The target is a carboxypeptidase regulatory-like domain-containing protein from Pirellulaceae.

Target sequence: MLGCDSGPSLAQVTGTVTYQGKPLDKGTIVFEVSGTRSAFGTIENGQIVDVSTFKSGDGAPTGEARVAVNSYDDGGASVQQASPDGQNAPGGASRMVVGKSLIPAKYSNPATSDLQVTIQPGKNVVELDLAP

Starting minibinder sequence: QNHMQPIDPEFAKELISKALKQVKSKSKKARLYKRALRKMKRAISKAKTDKQYIKVLMKYYRIFVKNGFEPKTPGAIKLNVFMSDDIRLFAAQ

Modelled complex:
Amino acid sequence: MLGCDSGPSLAQVTGTVTYQGKPLDKGTIVFEVSGTRSAFGTIENGQIVDVSTFKSGDGAPTGEARVAVNSYDDGGASVQQASPDGQNAPGGASRMVVGKSLIPAKYSNPATSDLQVTIQPGKNVVELDLAP
Amino acid sequence: QNHMQPIDPEFAKELISKALKQVKSKSKKARLYKRALRKMKRAISKAKTDKQYIKVLMKYYRIFVKNGFEPKTPGAIKLNVFMSDDIRLFAAQ
């Protein structure tokens, strides 16, 4: 039986994230409601999926959430330059590919992003368009 | 009343595995980060109580901060956010 003093009520969250009107290809999104643990989701082709707080897919706490968004154009630091220690790159790219953030760094922290959403019981569809 | 609950240990291990899979860099800092992630995952698997589990989370968060491990991949960012949040919530106990 649910305990009245357990963690926050969770609600399903879906939606979209765009940057300058274009879907954000990859990234993560965080929903921070004061007094609760944060929820996080994955961004795929501009879509918010798999929003989780305690277990995969269990949603986000209800309330006023501060939001953070992160995205990199290559999913992380990747070295494709041929080098003496080259590994997992048999052909060895002649140049290094280093992931660059696709959005302003202020969005990476709920405290600096200036993004807020209200998460209500039931289904929530969140639409975020990030500015430069 | 604030009731703080850490993320589920199995979920934490999933996030660590995702972070390990997504770190492609061969740099020294990346190798050290991956080593710390593997040790963390093993330590979580050995924790038998909530107190032991929370101590593991606090230990490895301090290691990440001390070594300046900056998360740059989706998995690493998610892991860092959840750990930071757990540390903040449990520091209030």

All structures and outcomes here were computed, and none was measured in an experiment.

## Mutant 1: K24V

The binder's K24 lay in a loop and had no assignable contacts, because the starting design could not be placed reliably on the target. K24V left predicted binding about where it was. The placement remained uncertain, and the starting design stayed the running best.

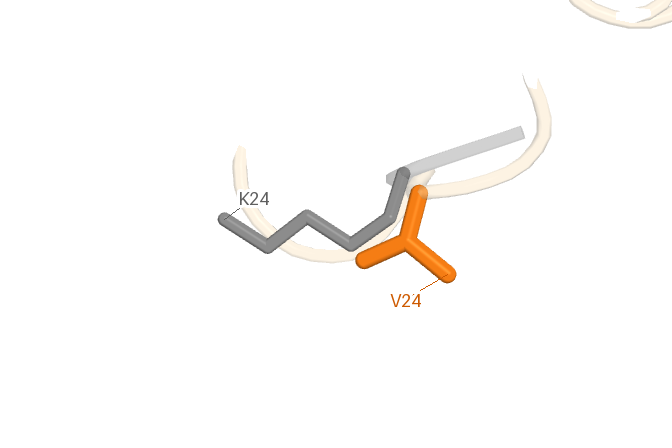
K24V with the old binder overlaid on the new pose and no target residue near enough to draw; close-ups show old side chains in gray, new ones in orange and target residues in blue. Throughout, dashed lines are the polar contacts of just the one model drawn; some don't hold up in repeat predictions, and the text doesn't count them.

## Mutant 2: R42K

R42, in the binder's helix 2, likewise had no known partner. With R42K, the binder was predicted to hold the target about as firmly. The swap preserved the positive charge, did not settle the pose and was not kept.

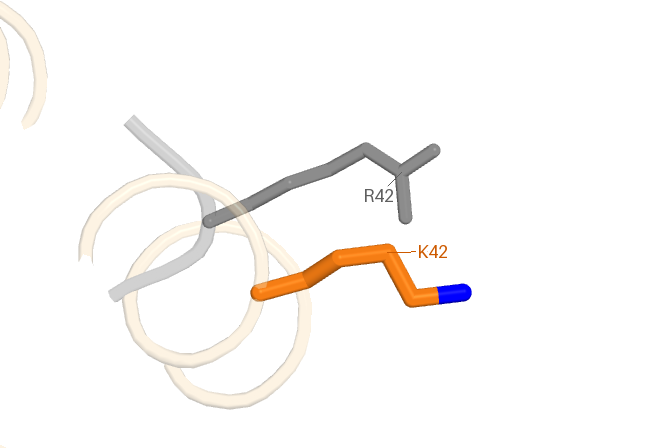
R42K, with no target residue near enough to draw.

## Mutant 3: I77L

The contacts of I77, in the binder's helix 4, were also undefined. For the I77L variant, predicted affinity stayed roughly level. Reshaping this hydrophobic side chain produced no dependable placement, and the edit was dropped.

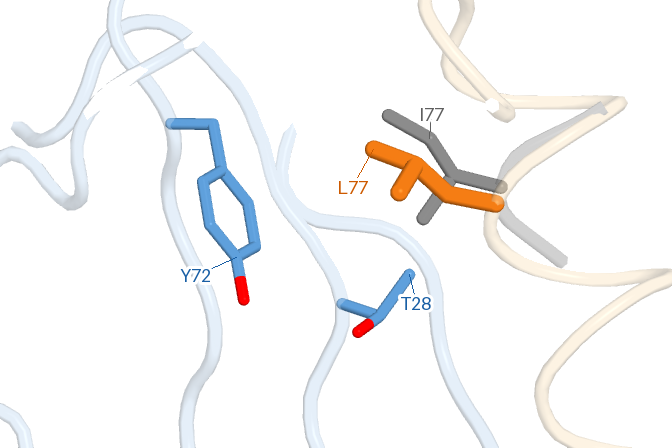
I77L near target T28 and Y72, with the old binder overlaid on the new pose.

## Mutant 4: K26E, K72E, F82L

K26E and K72E reversed charges in binder loops, and F82L removed an aromatic ring from helix 4, all at sites without established contacts. Relative to the running best, predicted affinity was lowered. Neither design docked convincingly, so contacts could not explain the loss, and the edits were discarded.

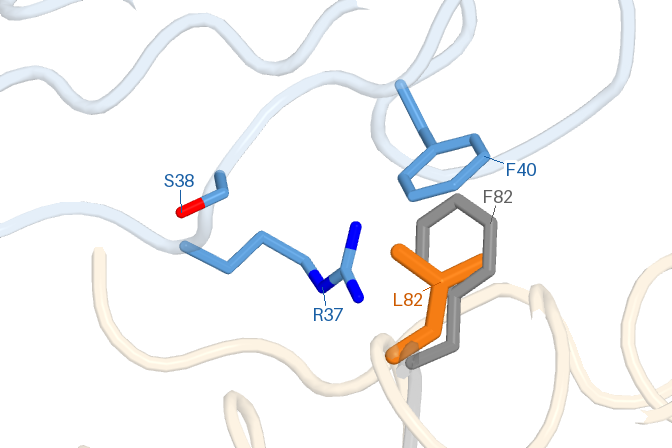
F82L near target R37, S38 and F40, with the old binder overlaid on the new pose.

## Mutant 5: D85N

D85 was an acidic residue in the binder's helix 4, with no defined partner. D85N greatly improved predicted binding and became the running best.

A credible pose emerged, in which N85 rested against target R37 and S38 and hydrogen-bonded to the S38 backbone. Asparagine is about the size of aspartate, but it is neutral and can donate hydrogen bonds. It probably suited a spot where a charge would be costly to shield from water.

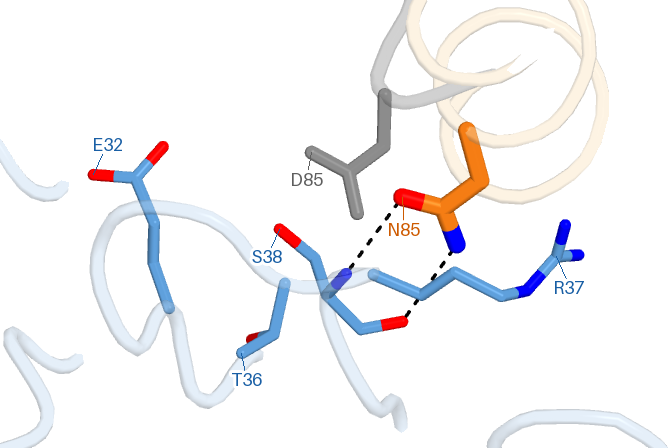
D85N with target E32, T36, R37 and S38.

## Mutant 6: E14R, K29I, L89D

The binder's E14, in helix 1, had no lasting target contact. K29, in helix 2, leaned on target M96, and L89, in helix 4, on target R37. With E14R, K29I and L89D, the binder was predicted to hold the target far more firmly, and all three were carried forward.

R14 still had no steady partner, but I29 lay against target S94, R95 and M96, and D89 formed a salt bridge with R37. The pose shifted, bringing binder F11 onto target S52 and binder K72 onto target V98. Better nonpolar packing and charge pairing were both plausible causes, though this mutant could not separate them.

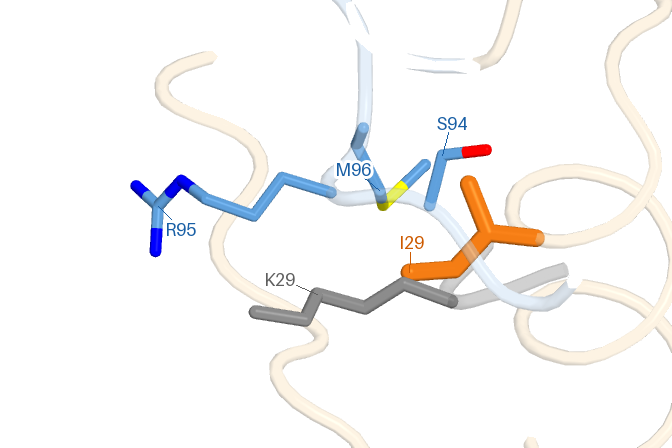
K29I with target S94, R95 and M96.

## Mutant 7: N85K

The binder's N85 touched target R37 and S38 and bonded to the S38 backbone. For the N85K variant, predicted affinity fell steeply, and N85 was retained. The binder could no longer be placed reliably. Lysine was probably too long to reproduce the backbone bond, and it would have brought a positive charge close to R37.

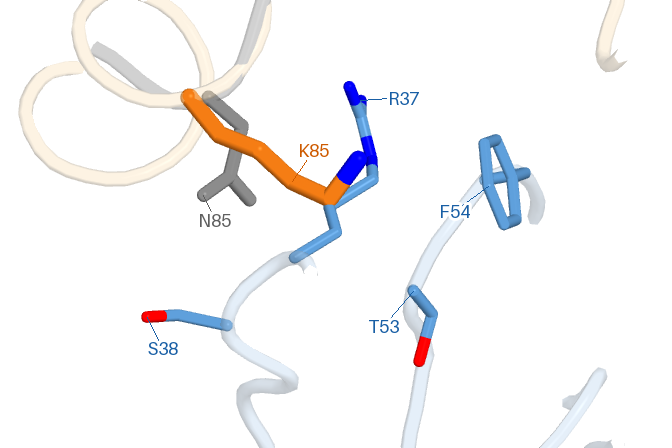
N85K near target R37, S38, T53 and F54, with the variant overlaid on the earlier pose.

## Mutant 8: D89H

The binder's D89 formed a salt bridge with target R37. With D89H, predicted affinity was lowered relative to the running best, so aspartate stayed. H89 only grazed R37, and binder F11 lost touch with target S52. Histidine, mostly uncharged at neutral pH, presumably could not replace the attraction between an acid and an arginine.

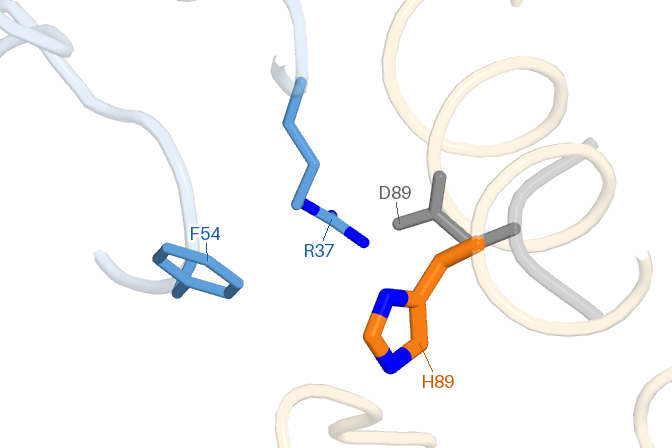
D89H with target R37 and F54.

## Mutant 9: K72S

K72, in a binder loop, lay against target Y72 and V98. K72S impaired predicted binding and was set aside. Serine reached the same partners, but the pose moved and binder F11 parted from target S52. Lysine's long chain or its charge may have helped position the loop, although the local contacts did not show how.

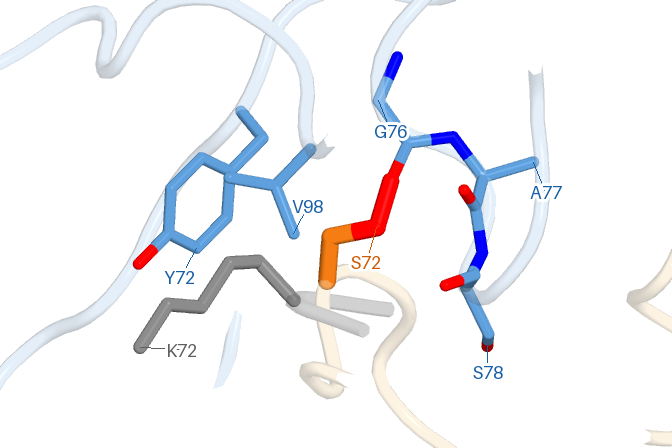
K72S with target Y72, G76, A77, S78 and V98.

## Mutant 10: K26E, A30V, K72E

The binder's loop residue K26 had no steady partner, A30 in helix 2 brushed target M96, and K72 rested on target Y72 and V98. With K26E, A30V and K72E, the binder was predicted to hold the target less firmly, and none was adopted.

The pose shifted and E26 remained unengaged. V30 met M96 more fully, while E72 kept its partners and added a hydrogen bond to target Y72. These gains did not explain the decline, a reminder that extra contacts need not make a better design.

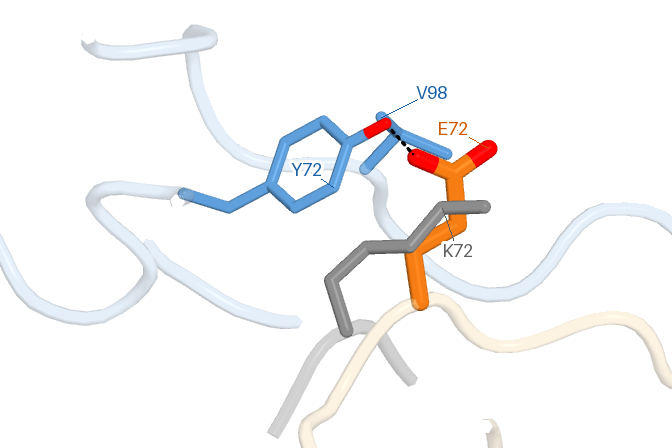
K72E with target Y72 and V98.

## Mutant 11: F11L, S25A, K78L

The binder's F11, in helix 1, nestled among target F40, S52, F54, K55 and S56. Loop residue S25 had no lasting contact. K78, in helix 4, lay along target T28, F40 and T42 and hydrogen-bonded to T42. For the F11L, S25A and K78L variant, predicted affinity fell sharply, leaving the running best unchanged.

In the altered pose, L11 reached only target K55, and A25 skimmed target A77. L78 kept T28 and F40 but lost T42, and binder F82 left target F54. Losing the aromatic ring and the hydrogen bond could both have mattered, but neither was tested alone.

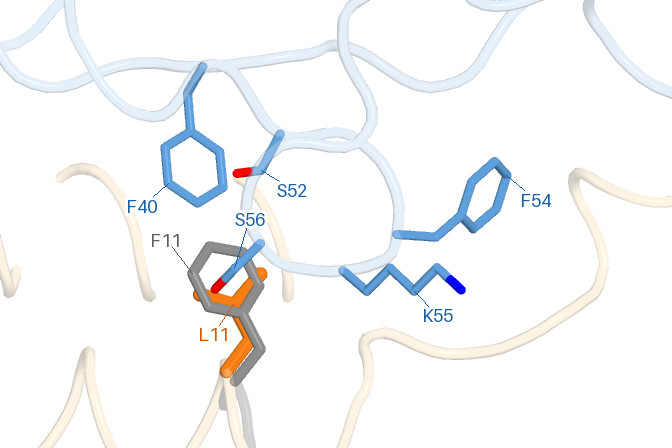
F11L with target F40, S52, F54, K55 and S56, the old binder overlaid on the new pose.

## Mutant 12: D8S, I29K, F82Y

The binder's loop residue D8 lightly touched target F54 and K55. I29 covered target S94, R95 and M96, and F82 sat against target R37, F40 and F54. With D8S, I29K and F82Y, predicted affinity was greatly lowered, and the set was rejected.

No trustworthy pose remained. A charge beside target R95 or a hydroxyl among the target's phenylalanines might have been unfavorable, but the blame could not be assigned. An earlier design had docked with K29, so that lysine did not by itself rule out a pose.

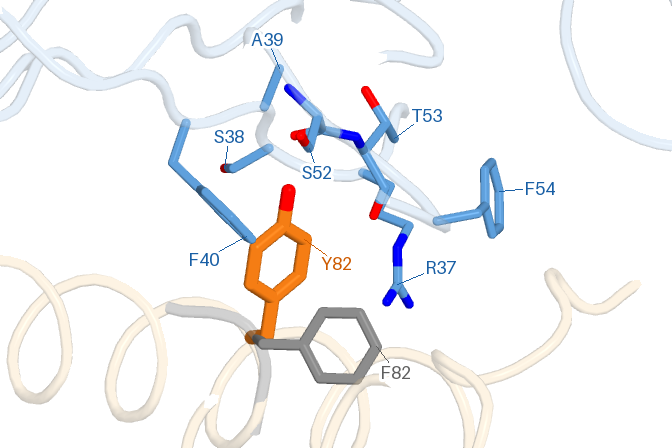
F82Y near target R37, S38, A39, F40, S52, T53 and F54, with the variant overlaid on the earlier pose.

## Mutant 13: Q5V, F11E, K72L

The binder's loop residue Q5 touched target F54, F11 occupied the patch around target F40 and F54, and K72 met target Y72 and V98. Together, Q5V, F11E and K72L severely impaired predicted binding and were not kept.

V5 and E11 had no steady contacts, and L72 retained only V98. As the pose moved, binder I77 gained target F40, and binder F82 gained target S52 and T53. However, binder L15 lost F40, and binder K78 lost target T28 and its bond to T42. Glutamate seemed a poor match for the aromatic patch, though the other edits may have contributed.

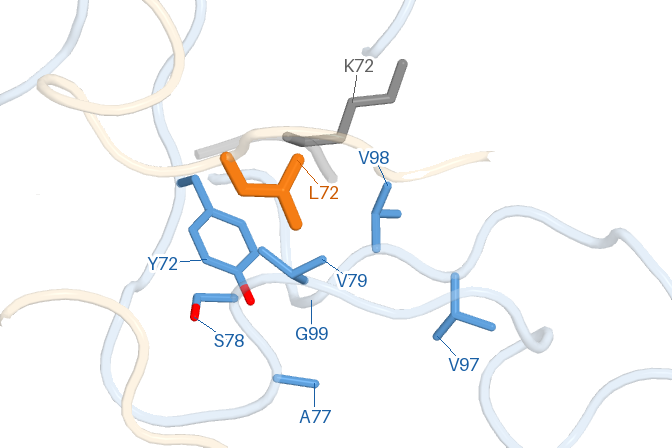
K72L with target Y72, A77, S78, V79, V97, V98 and G99.

## Mutant 14: L32R

L32, in the binder's helix 2, had no persistent target contact. With L32R, the binder was predicted to hold the target more firmly, and this became the running best.

R32 had no steady partner either. Instead, binder S25 and S27 gained hydrogen bonds to the backbone of target V79, with S25 also resting against that residue, while binder L15 lost target F40. The benefit was probably indirect, perhaps through a repositioning of the nearby binder loop.

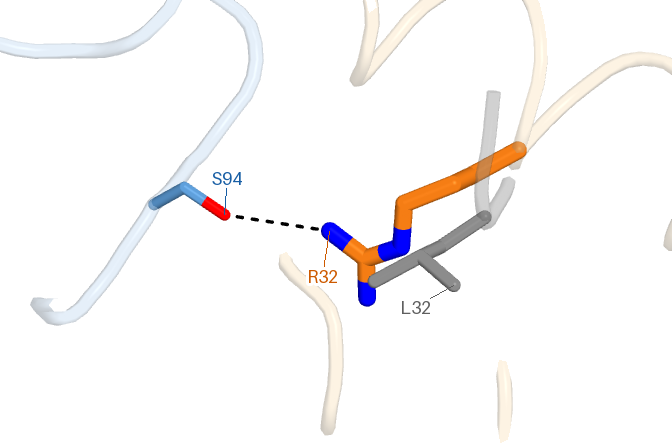
L32R with target S94.

## Mutant 15: N85D

The binder's N85 still lay against target R37 and bonded to the backbone of target S38. For the N85D variant, predicted affinity fell drastically, so asparagine stayed. The pose became uncertain again despite the other accumulated edits. With both aspartate and lysine faring poorly, this site appeared to need a compact, neutral hydrogen-bonding group.

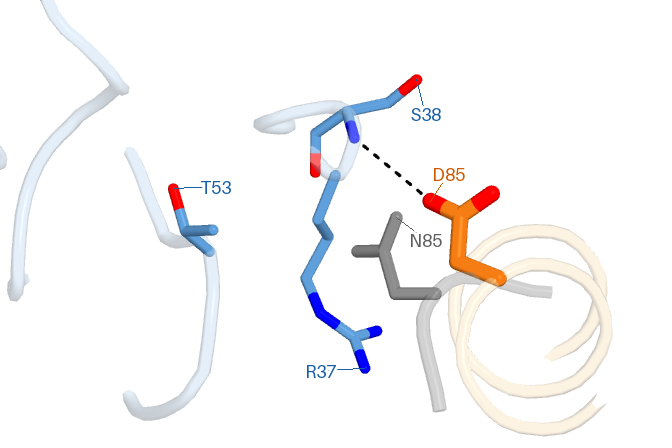
N85D with target R37, S38 and T53.

## Mutant 16: D86W

D86, in the binder's helix 4, formed a salt bridge with target R37. With D86W, predicted affinity was lowered by a large margin, and the edit was discarded.

W86 lay against target R37 and F54, and binder L15 regained target F40, but the salt bridge was gone. Binder F82 lost F54, binder D89 no longer nestled against R37, and binder G68 lost its backbone hydrogen bond with target M96. The bulky ring probably disturbed its neighbors as well as removing a useful charge.

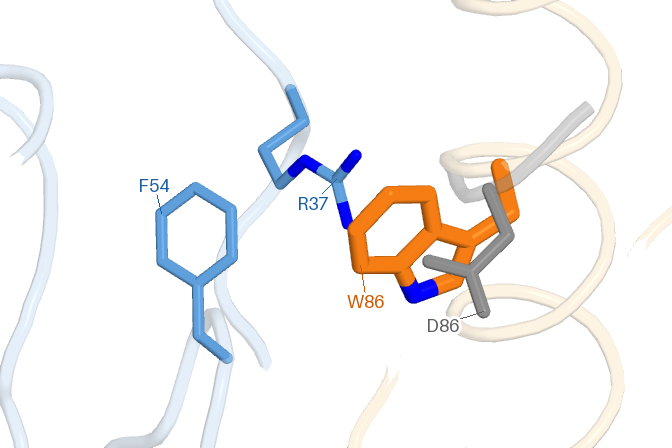
D86W with target R37 and F54.

## Mutant 17: D89L

The binder's D89 both rested against target R37 and paired with its charge. D89L impaired predicted binding and was not adopted. Leucine made only glancing contact with R37. Like the histidine result, this pointed to the value of a negative charge here, and it suggested that L89D had supplied part of the gain in mutant 6.

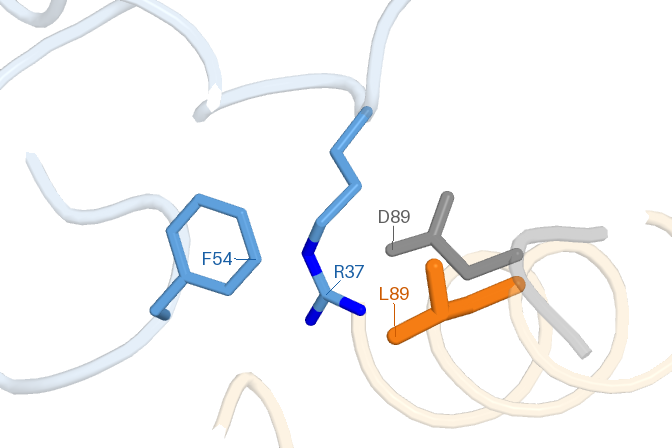
D89L with target R37 and F54.

## What the predictions favor

The best design overall was mutant 14, carrying E14R, K29I, L32R, D85N and L89D. It had a confidently modelled interface and far better predicted binding than the start.

Final sequence: QNHMQPIDPEFAKRLISKALKQVKSKSKIARRYKRALRKMKRAISKAKTDKQYIKVLMKYYRIFVKNGFEPKTPGAIKLNVFMSNDIRDFAAQ

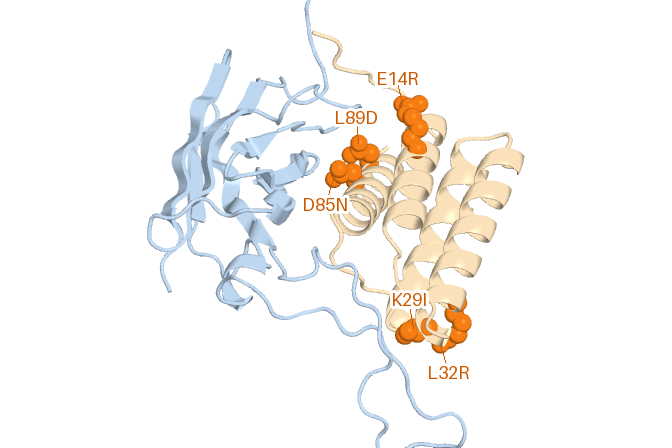
The final complex, with the target in pale blue, the binder in pale orange and side chains that differ from the start as orange spheres.

The clearest preferences lay around target R37 and S38. The predictions favor a neutral asparagine at binder position 85, bonding to the S38 backbone, with aspartates at 86 and 89 pairing with R37. Single edits supported each of these choices.

Target F40 and F54 appear to suit phenylalanines at binder 11 and 82, while binder K78 supplies a hydrogen bond to target T42. Around target M96, the predictions favor nonpolar packing from binder I29, accompanied by Y33, F69, P71 and the backbone bond from G68. Evidence for these positions came only from combined edits or the modelled structure. Nearby, the favored design keeps lysine at binder 72 against target Y72 and V98. It also has serines at 25 and 27 bonding to the target's V79 backbone, contacts that arrived with arginine at binder 32.

The predictions argue against either charge at binder 85, a bulky ring at 86, loss of the acid at 89 and shortening K72 to serine. More tentatively, they also argue against replacing the phenylalanines that meet the target's aromatic patch.